# Designing a minibinder against glucokinase

The target is glucokinase from Bacillales.

Target sequence: MKRNNAQLSQAEQLYGVGVDIGGTKIMIVIANQTGDIVYRKKVNTSGEFDVISEHITESLRAAGISLDQVVAMGFGVPGITNSEEGTVIEAPALQWNHLPFRECLQRYFDKPIFVDNDVNCTALGEKWLGSAKNSEDFVVVAIGTGVGSAIMANGSLVKGSSHMAGEVAYLVVEQDVLSDSVNAFGDFGQFEKKISGVALSQYGALPHELFEQYTRGDEKSKAIIQQFVTDLSIGIANMVSLLNPQKVILCGGVSQSLGPVLELIRSTVSSLTPIPTSIELTSIGEEAGAIGAVALAFEKAGMDLNRGDWHENAYRTQLS

Starting binder: MKKTLFKSEDLEVVQEGDEVKLIDRKTGEILYTLKLKGPISFLIVTWENDDGEKVQIFIFVKKQ

The two are predicted to dock like this:
Amino acid sequence: MKRNNAQLSQAEQLYGVGVDIGGTKIMIVIANQTGDIVYRKKVNTSGEFDVISEHITESLRAAGISLDQVVAMGFGVPGITNSEEGTVIEAPALQWNHLPFRECLQRYFDKPIFVDNDVNCTALGEKWLGSAKNSEDFVVVAIGTGVGSAIMANGSLVKGSSHMAGEVAYLVVEQDVLSDSVNAFGDFGQFEKKISGVALSQYGALPHELFEQYTRGDEKSKAIIQQFVTDLSIGIANMVSLLNPQKVILCGGVSQSLGPVLELIRSTVSSLTPIPTSIELTSIGEEAGAIGAVALAFEKAGMDLNRGDWHENAYRTQLS
Amino acid sequence: MKKTLFKSEDLEVVQEGDEVKLIDRKTGEILYTLKLKGPISFLIVTWENDDGEKVQIFIFVKKQ
């Protein structure tokens, strides 16, 4: 008999919880069904699920949101995920290997749990509330400690046969081959060695300091940043020629310093490929991954975020 | 002004004016009745299906 387990309630707003789990920081965002962010918090990373769940519980309480109003929870993680299974195949920064992520968090919340790669979540955030709202074909390039990308083609994220589509850290050019420089799975990639924050930090200054020195006309920093722009632009041009995206969105910590060189990147890419694209910096910034995790939660729960209003329809989620 | 918002083998959700009813279709019993609080609401219905899975649906509704 279903009488004892059936419930009916109402709310004026529904919410999604989005959590971007980085190697150093966790960003939590709670947003309603129309994209209004009602809560945001950044905390230090922990790989312990009781700590993660406590942060989420505290965030809901601080926002005055009942769990009943939460449609689902979405999580962006670094590394390789199988979103269908809800597993993290590999996230070395968190020491996770073949982790049943959904199952682990399900013990704490009687709500649908979804997980994807952190850069894929960033792309979903840019699609929902960022500069990719009206784009069916775009690339996000995340430039931080390392480098990664996410690809949206024909309105869908490209996952790849082993969940590794967009691993641009491993891009190579002829000079890498001639120098006997090879990629190994799990190692710092050849493209990553040229344009990541770690790569830039090897010049004795933080990435933002190098760009500040460049802006002031320091000659050593000019040579470094011009090489960076060249290397980045080659990678972008090859992605553009392969994918024909409407736009390429640059995000991640290093992208915060790219304003002064954005026109140089645009003109360099334009000289390397005849295929047109728009090259932009993220307008959302560091919250894009957490916002995208909210979008993941809503979309996997069957809600259509692209219409901008809600219709009289049943939306179904499966609680576990 | 009866409007069916959701229907399965076992449950039906019906709007009559500013009231919404959750009905057990096998017995005809009205399990819940609520009055819509505003011109726009989300209904939240949770139950366990015959396979033992917890199911939750969200229904966008406007006052009539």

All structures and changes in binding described here are predictions, and none comes from measurement.

## Along the target's N-terminal strand

Problem: How does the starting binder fare with E29→V/F42→M?

Solution: It ranks far worse. Originally, binder F42 pairs its backbone with target A11 and rests against target L14, Q33 and W310, while binder loop residue E29 makes no lasting contact. The variant cannot be placed reliably on the target, so neither edit can be singled out.

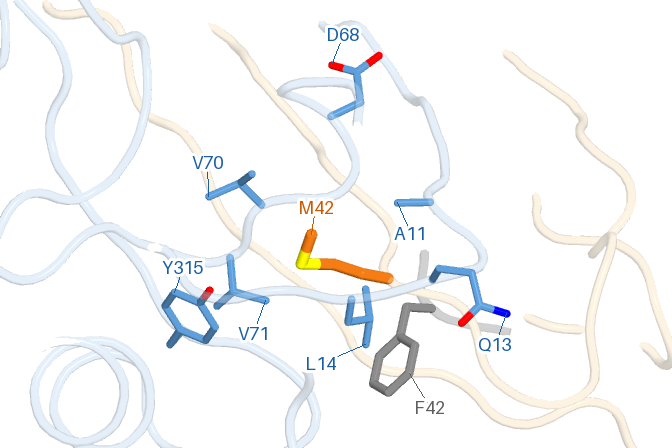
F42→M, with the old side chain gray, the new one orange, and target residues including A11, L14 and V71 blue. Dashes in these pictures mark polar contacts in a single prediction; the description keeps to bonds found in a majority of the models.

Problem: What does T46→F/I59→P do?

Solution: The variant is far inferior by the score. Binder T46 normally shares a backbone hydrogen bond with target Q7, and binder I59 grazes target N313 and A314. Proline lacks an amide hydrogen and may disrupt the binder's sixth strand, but no dependable pose is available to check this.

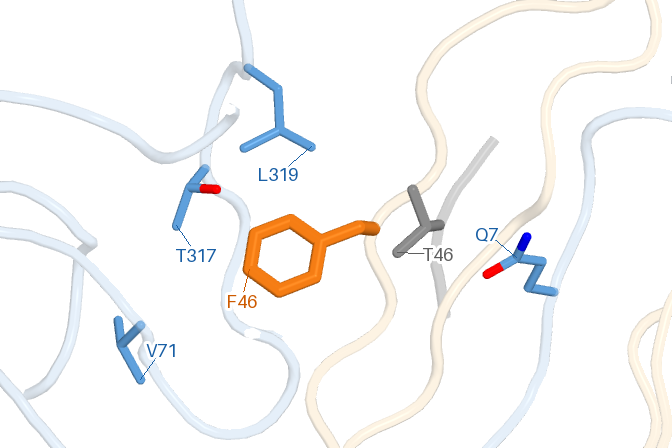
T46→F laid onto the earlier design's pose, with target Q7, V71, T317 and L319.

Problem: How does L31→M/T46→G compare?

Solution: It ranks far worse. Binder L31 only brushes target A6 beforehand. Flexible glycine could loosen the strand that pairs with target Q7, although the variant's placement is too uncertain to reveal its contacts.

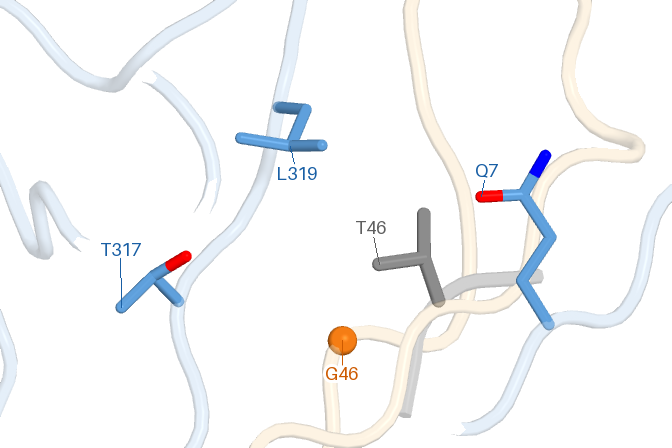
T46→G overlaid on the earlier design's pose, beside target Q7, T317 and L319.

Problem: What follows from L36→E/E48→Q?

Solution: The pair is predicted to destabilize the complex. Binder position 36 scarcely reaches target Q10 with either residue, and position 48 still bonds to target N5, now backbone to backbone. Despite some new packing elsewhere, binder K35 and K37 each lose a contact with target Q10, suggesting that the glutamate between them disturbs the loop.

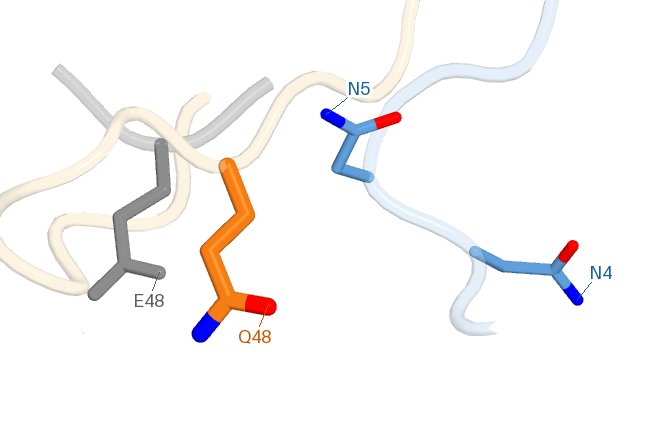
E48→Q with target N4 and N5.

Problem: Where does L31→D/F42→L rank?

Solution: Far below the starting binder, which remains the best design so far. Aspartate is a poor strand former, and leucine may fit target L14 and W310 less well than phenylalanine. Without a trustworthy pose, both explanations are tentative.

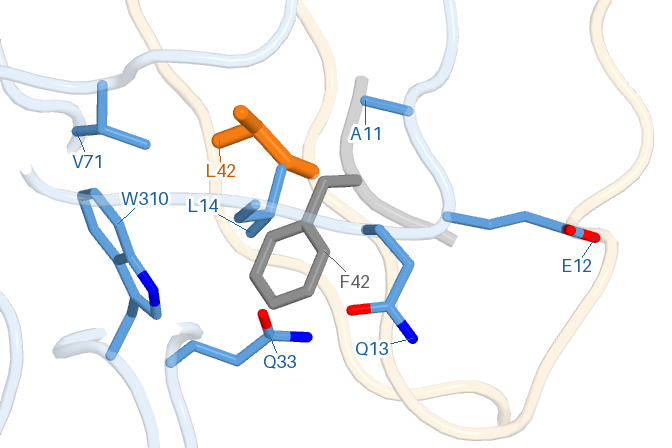
F42→L among target A11, L14, Q33 and W310.

## The target's C-terminal tail and the patches around L8 and L14

Problem: What happens with Q56→V/F60→K, both in the binder's sixth strand?

Solution: The ranking is essentially unchanged, and the edits are not kept. V56 touches target T317 but gives up glutamine's hydrogen bonds to target K111 and T317. K60 trades aromatic packing against target W310, H311 and E312 for a salt bridge to target D309. A loss and a gain may cancel.

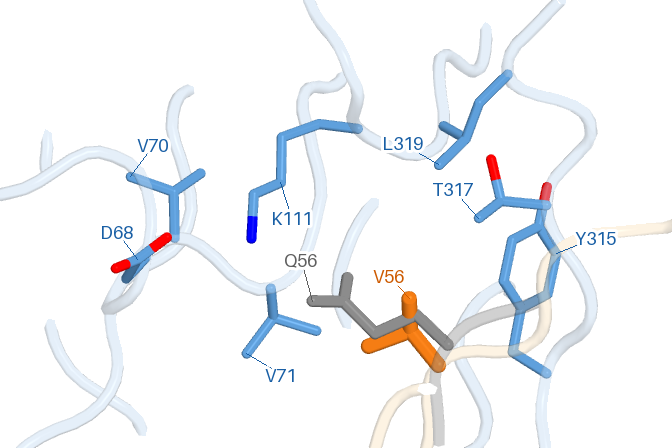
Q56→V with target V71, K111, T317 and L319.

Problem: What is the effect of L22→F/E29→W?

Solution: They are predicted to destabilize the complex greatly. Binder L22 lies against target A6 and L8, whereas F22 retains only L8, and binder L34 loses target S9. W29, like the glutamate it replaces, finds no steady partner. The ring at 22 may be too bulky here, though its effect is not isolated.

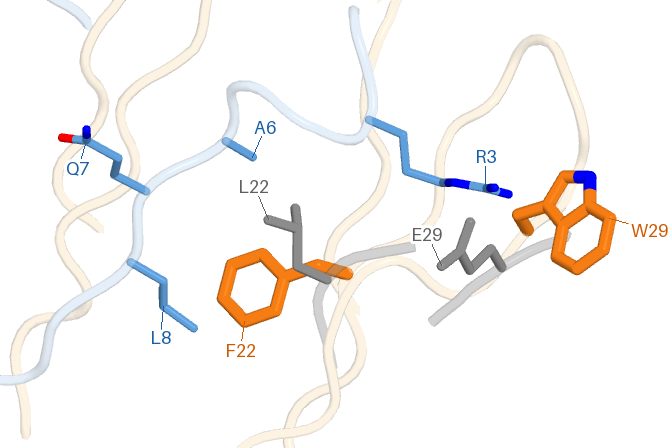
L22→F/E29→W with target R3, A6, Q7 and L8.

Problem: How does the binder respond to F42→Y/T46→V?

Solution: This variant is much inferior by the score. Tyrosine adds a hydroxyl to the ring that meets target L14 and W310, while valine removes one from the residue paired with target Q7. No reliable pose emerges, so contacts cannot explain the drop.

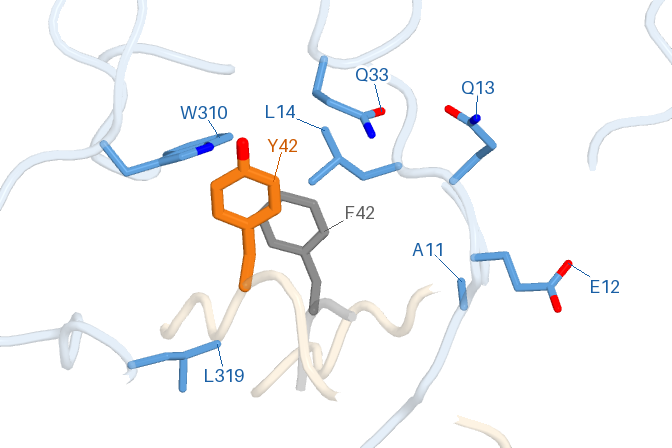
F42→Y amid target A11, L14, Q33 and W310.

Problem: What comes of K26→A/F60→R?

Solution: The variant ranks better and becomes the best design so far, carrying both edits forward. Binder loop position 26 has no persistent target contact before or after. R60 replaces the ring's packing around target W310 with a salt bridge to target D309. A positive charge plausibly suits this acidic stretch, though A26 could contribute indirectly.

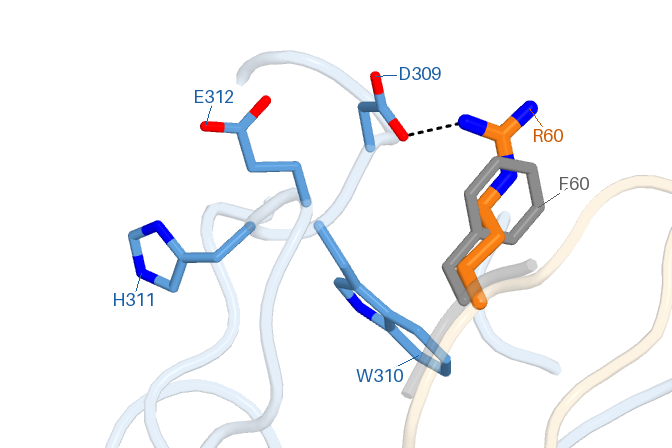
F60→R beside target D309, W310, H311 and E312.

Problem: On this background, how does L11→Y/Q56→V fare?

Solution: It ranks worse. Binder position 11 shifts from target M1 to A6. V56 keeps the backbone bond to target T317 but loses hydrogen bonds to target V71 and K111, along with packing against T317 and L319. Valine's short, nonpolar side chain probably cannot replace glutamine's reach, a cost that K60 may have masked earlier.

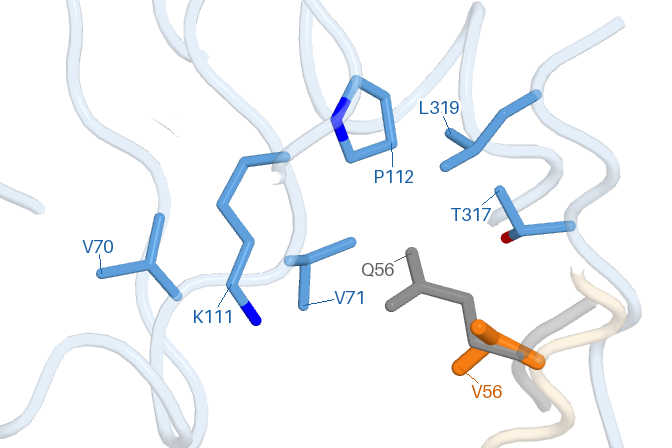
Q56→V with target V71, K111, P112, T317 and L319.

## The target's basic tip and the surface around W310

Problem: What does L11→I/E48→R change?

Solution: The ranking falls steeply. In the best design so far, binder L11 touches target M1, and binder E48 forms a salt bridge with target K2 and a hydrogen bond with N5. Arginine would bring like charges together, a plausible cause, although the variant has no credible pose.

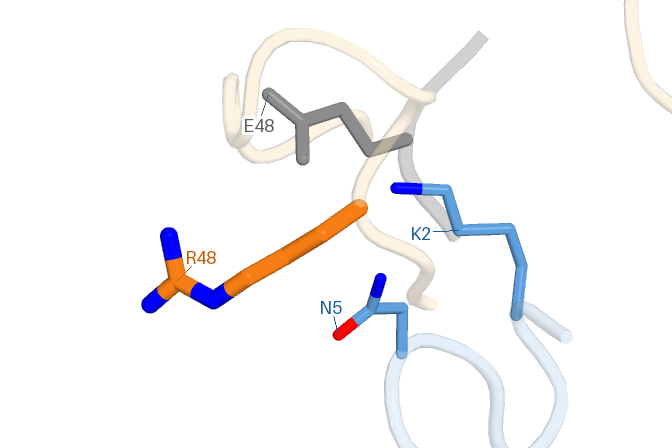
E48→R with target K2 and N5.

Problem: How does F42→I/I57→V compare?

Solution: It is superior by the score, and both edits join the best design so far. I42 keeps the backbone bond to target A11 and contacts with Q13, L14 and W310, releasing E12 and Q33. V57 retains target A314 but not R316. Elsewhere, binder L11, E48 and D50 engage target R3, the last through a salt bridge. Beta-branched isoleucine may support the strand better than methionine, leucine or tyrosine, but none of these edits is tested alone.

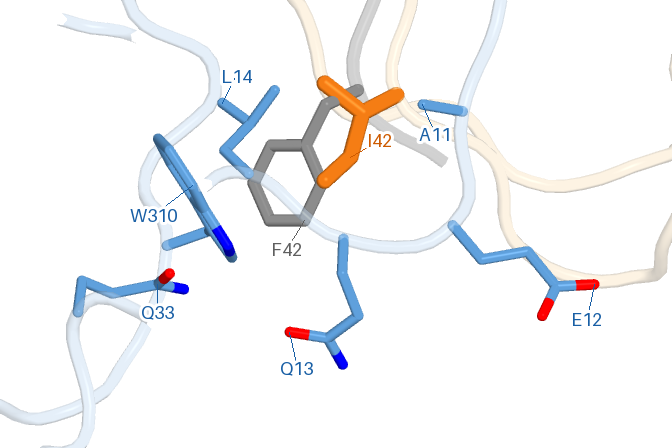
F42→I among target A11, Q13, L14 and W310.

Problem: What results from E48→K/D50→K?

Solution: A large destabilization of the complex is predicted. Binder E48 hydrogen-bonds to target R3 and N5, and binder D50 pairs with the charge of R3, whereas neither lysine holds a target contact. Repulsion from the target's basic tip is the likely reason, consistent with E48→R.

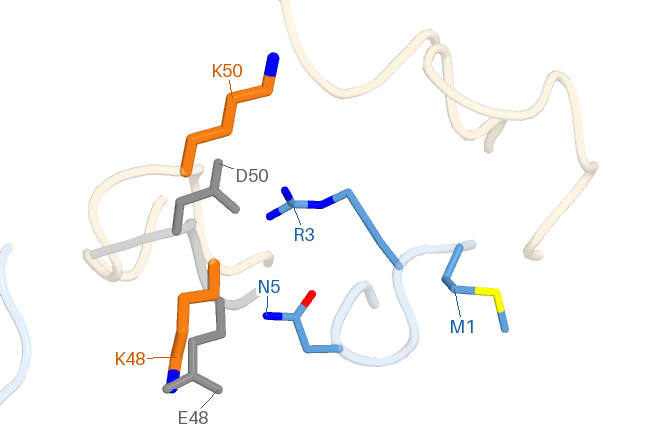
E48→K/D50→K with target M1, R3 and N5.

Problem: Where does Y32→D/R60→F stand?

Solution: It ranks far worse. Binder R60 by now only leans on target W310, while F60 packs more widely, including against target L14, M303 and Y315. However, D32 keeps target L8 but loses Q7, and binder E48 loses its bonds to target N5. Placing a charge beside nonpolar L8 may outweigh the added packing, though the two edits cannot be separated.

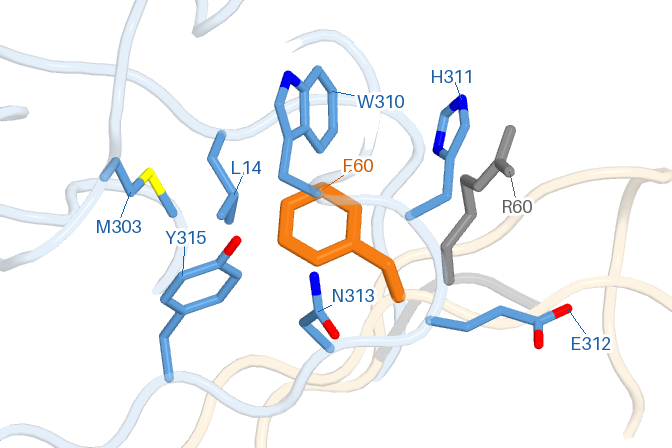
R60→F with target L14, M303, W310, N313 and Y315.

## The whole interface

The best design overall carries K26→A/F42→I/I57→V/F60→R. It ranks far better than the start, and its interface is predicted with confidence.

Final binder: MKKTLFKSEDLEVVQEGDEVKLIDRATGEILYTLKLKGPISILIVTWENDDGEKVQVFIRVKKQ

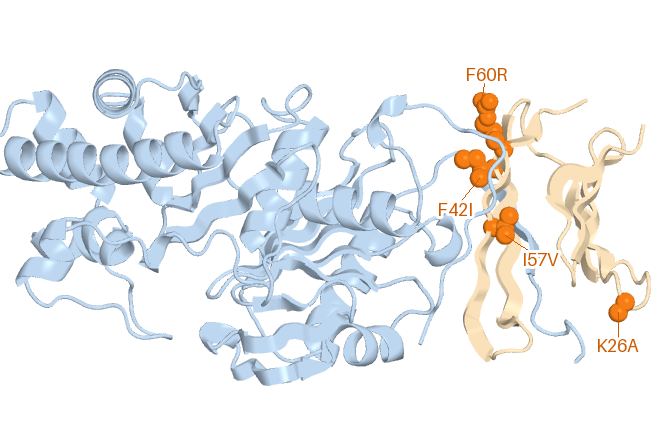
The final complex, with the target pale blue, the binder pale orange, and side chains that differ from the start as orange spheres.

The predictions favor a binder strand whose positions 42, 44 and 46 pair with the backbone of target A11, S9 and Q7, with beta-branched isoleucine, isoleucine and threonine in the best design. Around it, binder L22, Y32 and L34 cover target L8, and binder I42, I44 and F58 give target L14 nonpolar partners.

They also favor acidic residues at binder 48 and 50 facing target R3 and N5, a long hydrogen-bonding glutamine at binder 56, and apparently arginine at binder 60, although its salt bridge does not persist. Since the edits all come in pairs, the cautions are inferences: avoid positive charge at 48 and 50, extra bulk at 22, negative charge at 32, and glycine or proline in the binder's interface strands.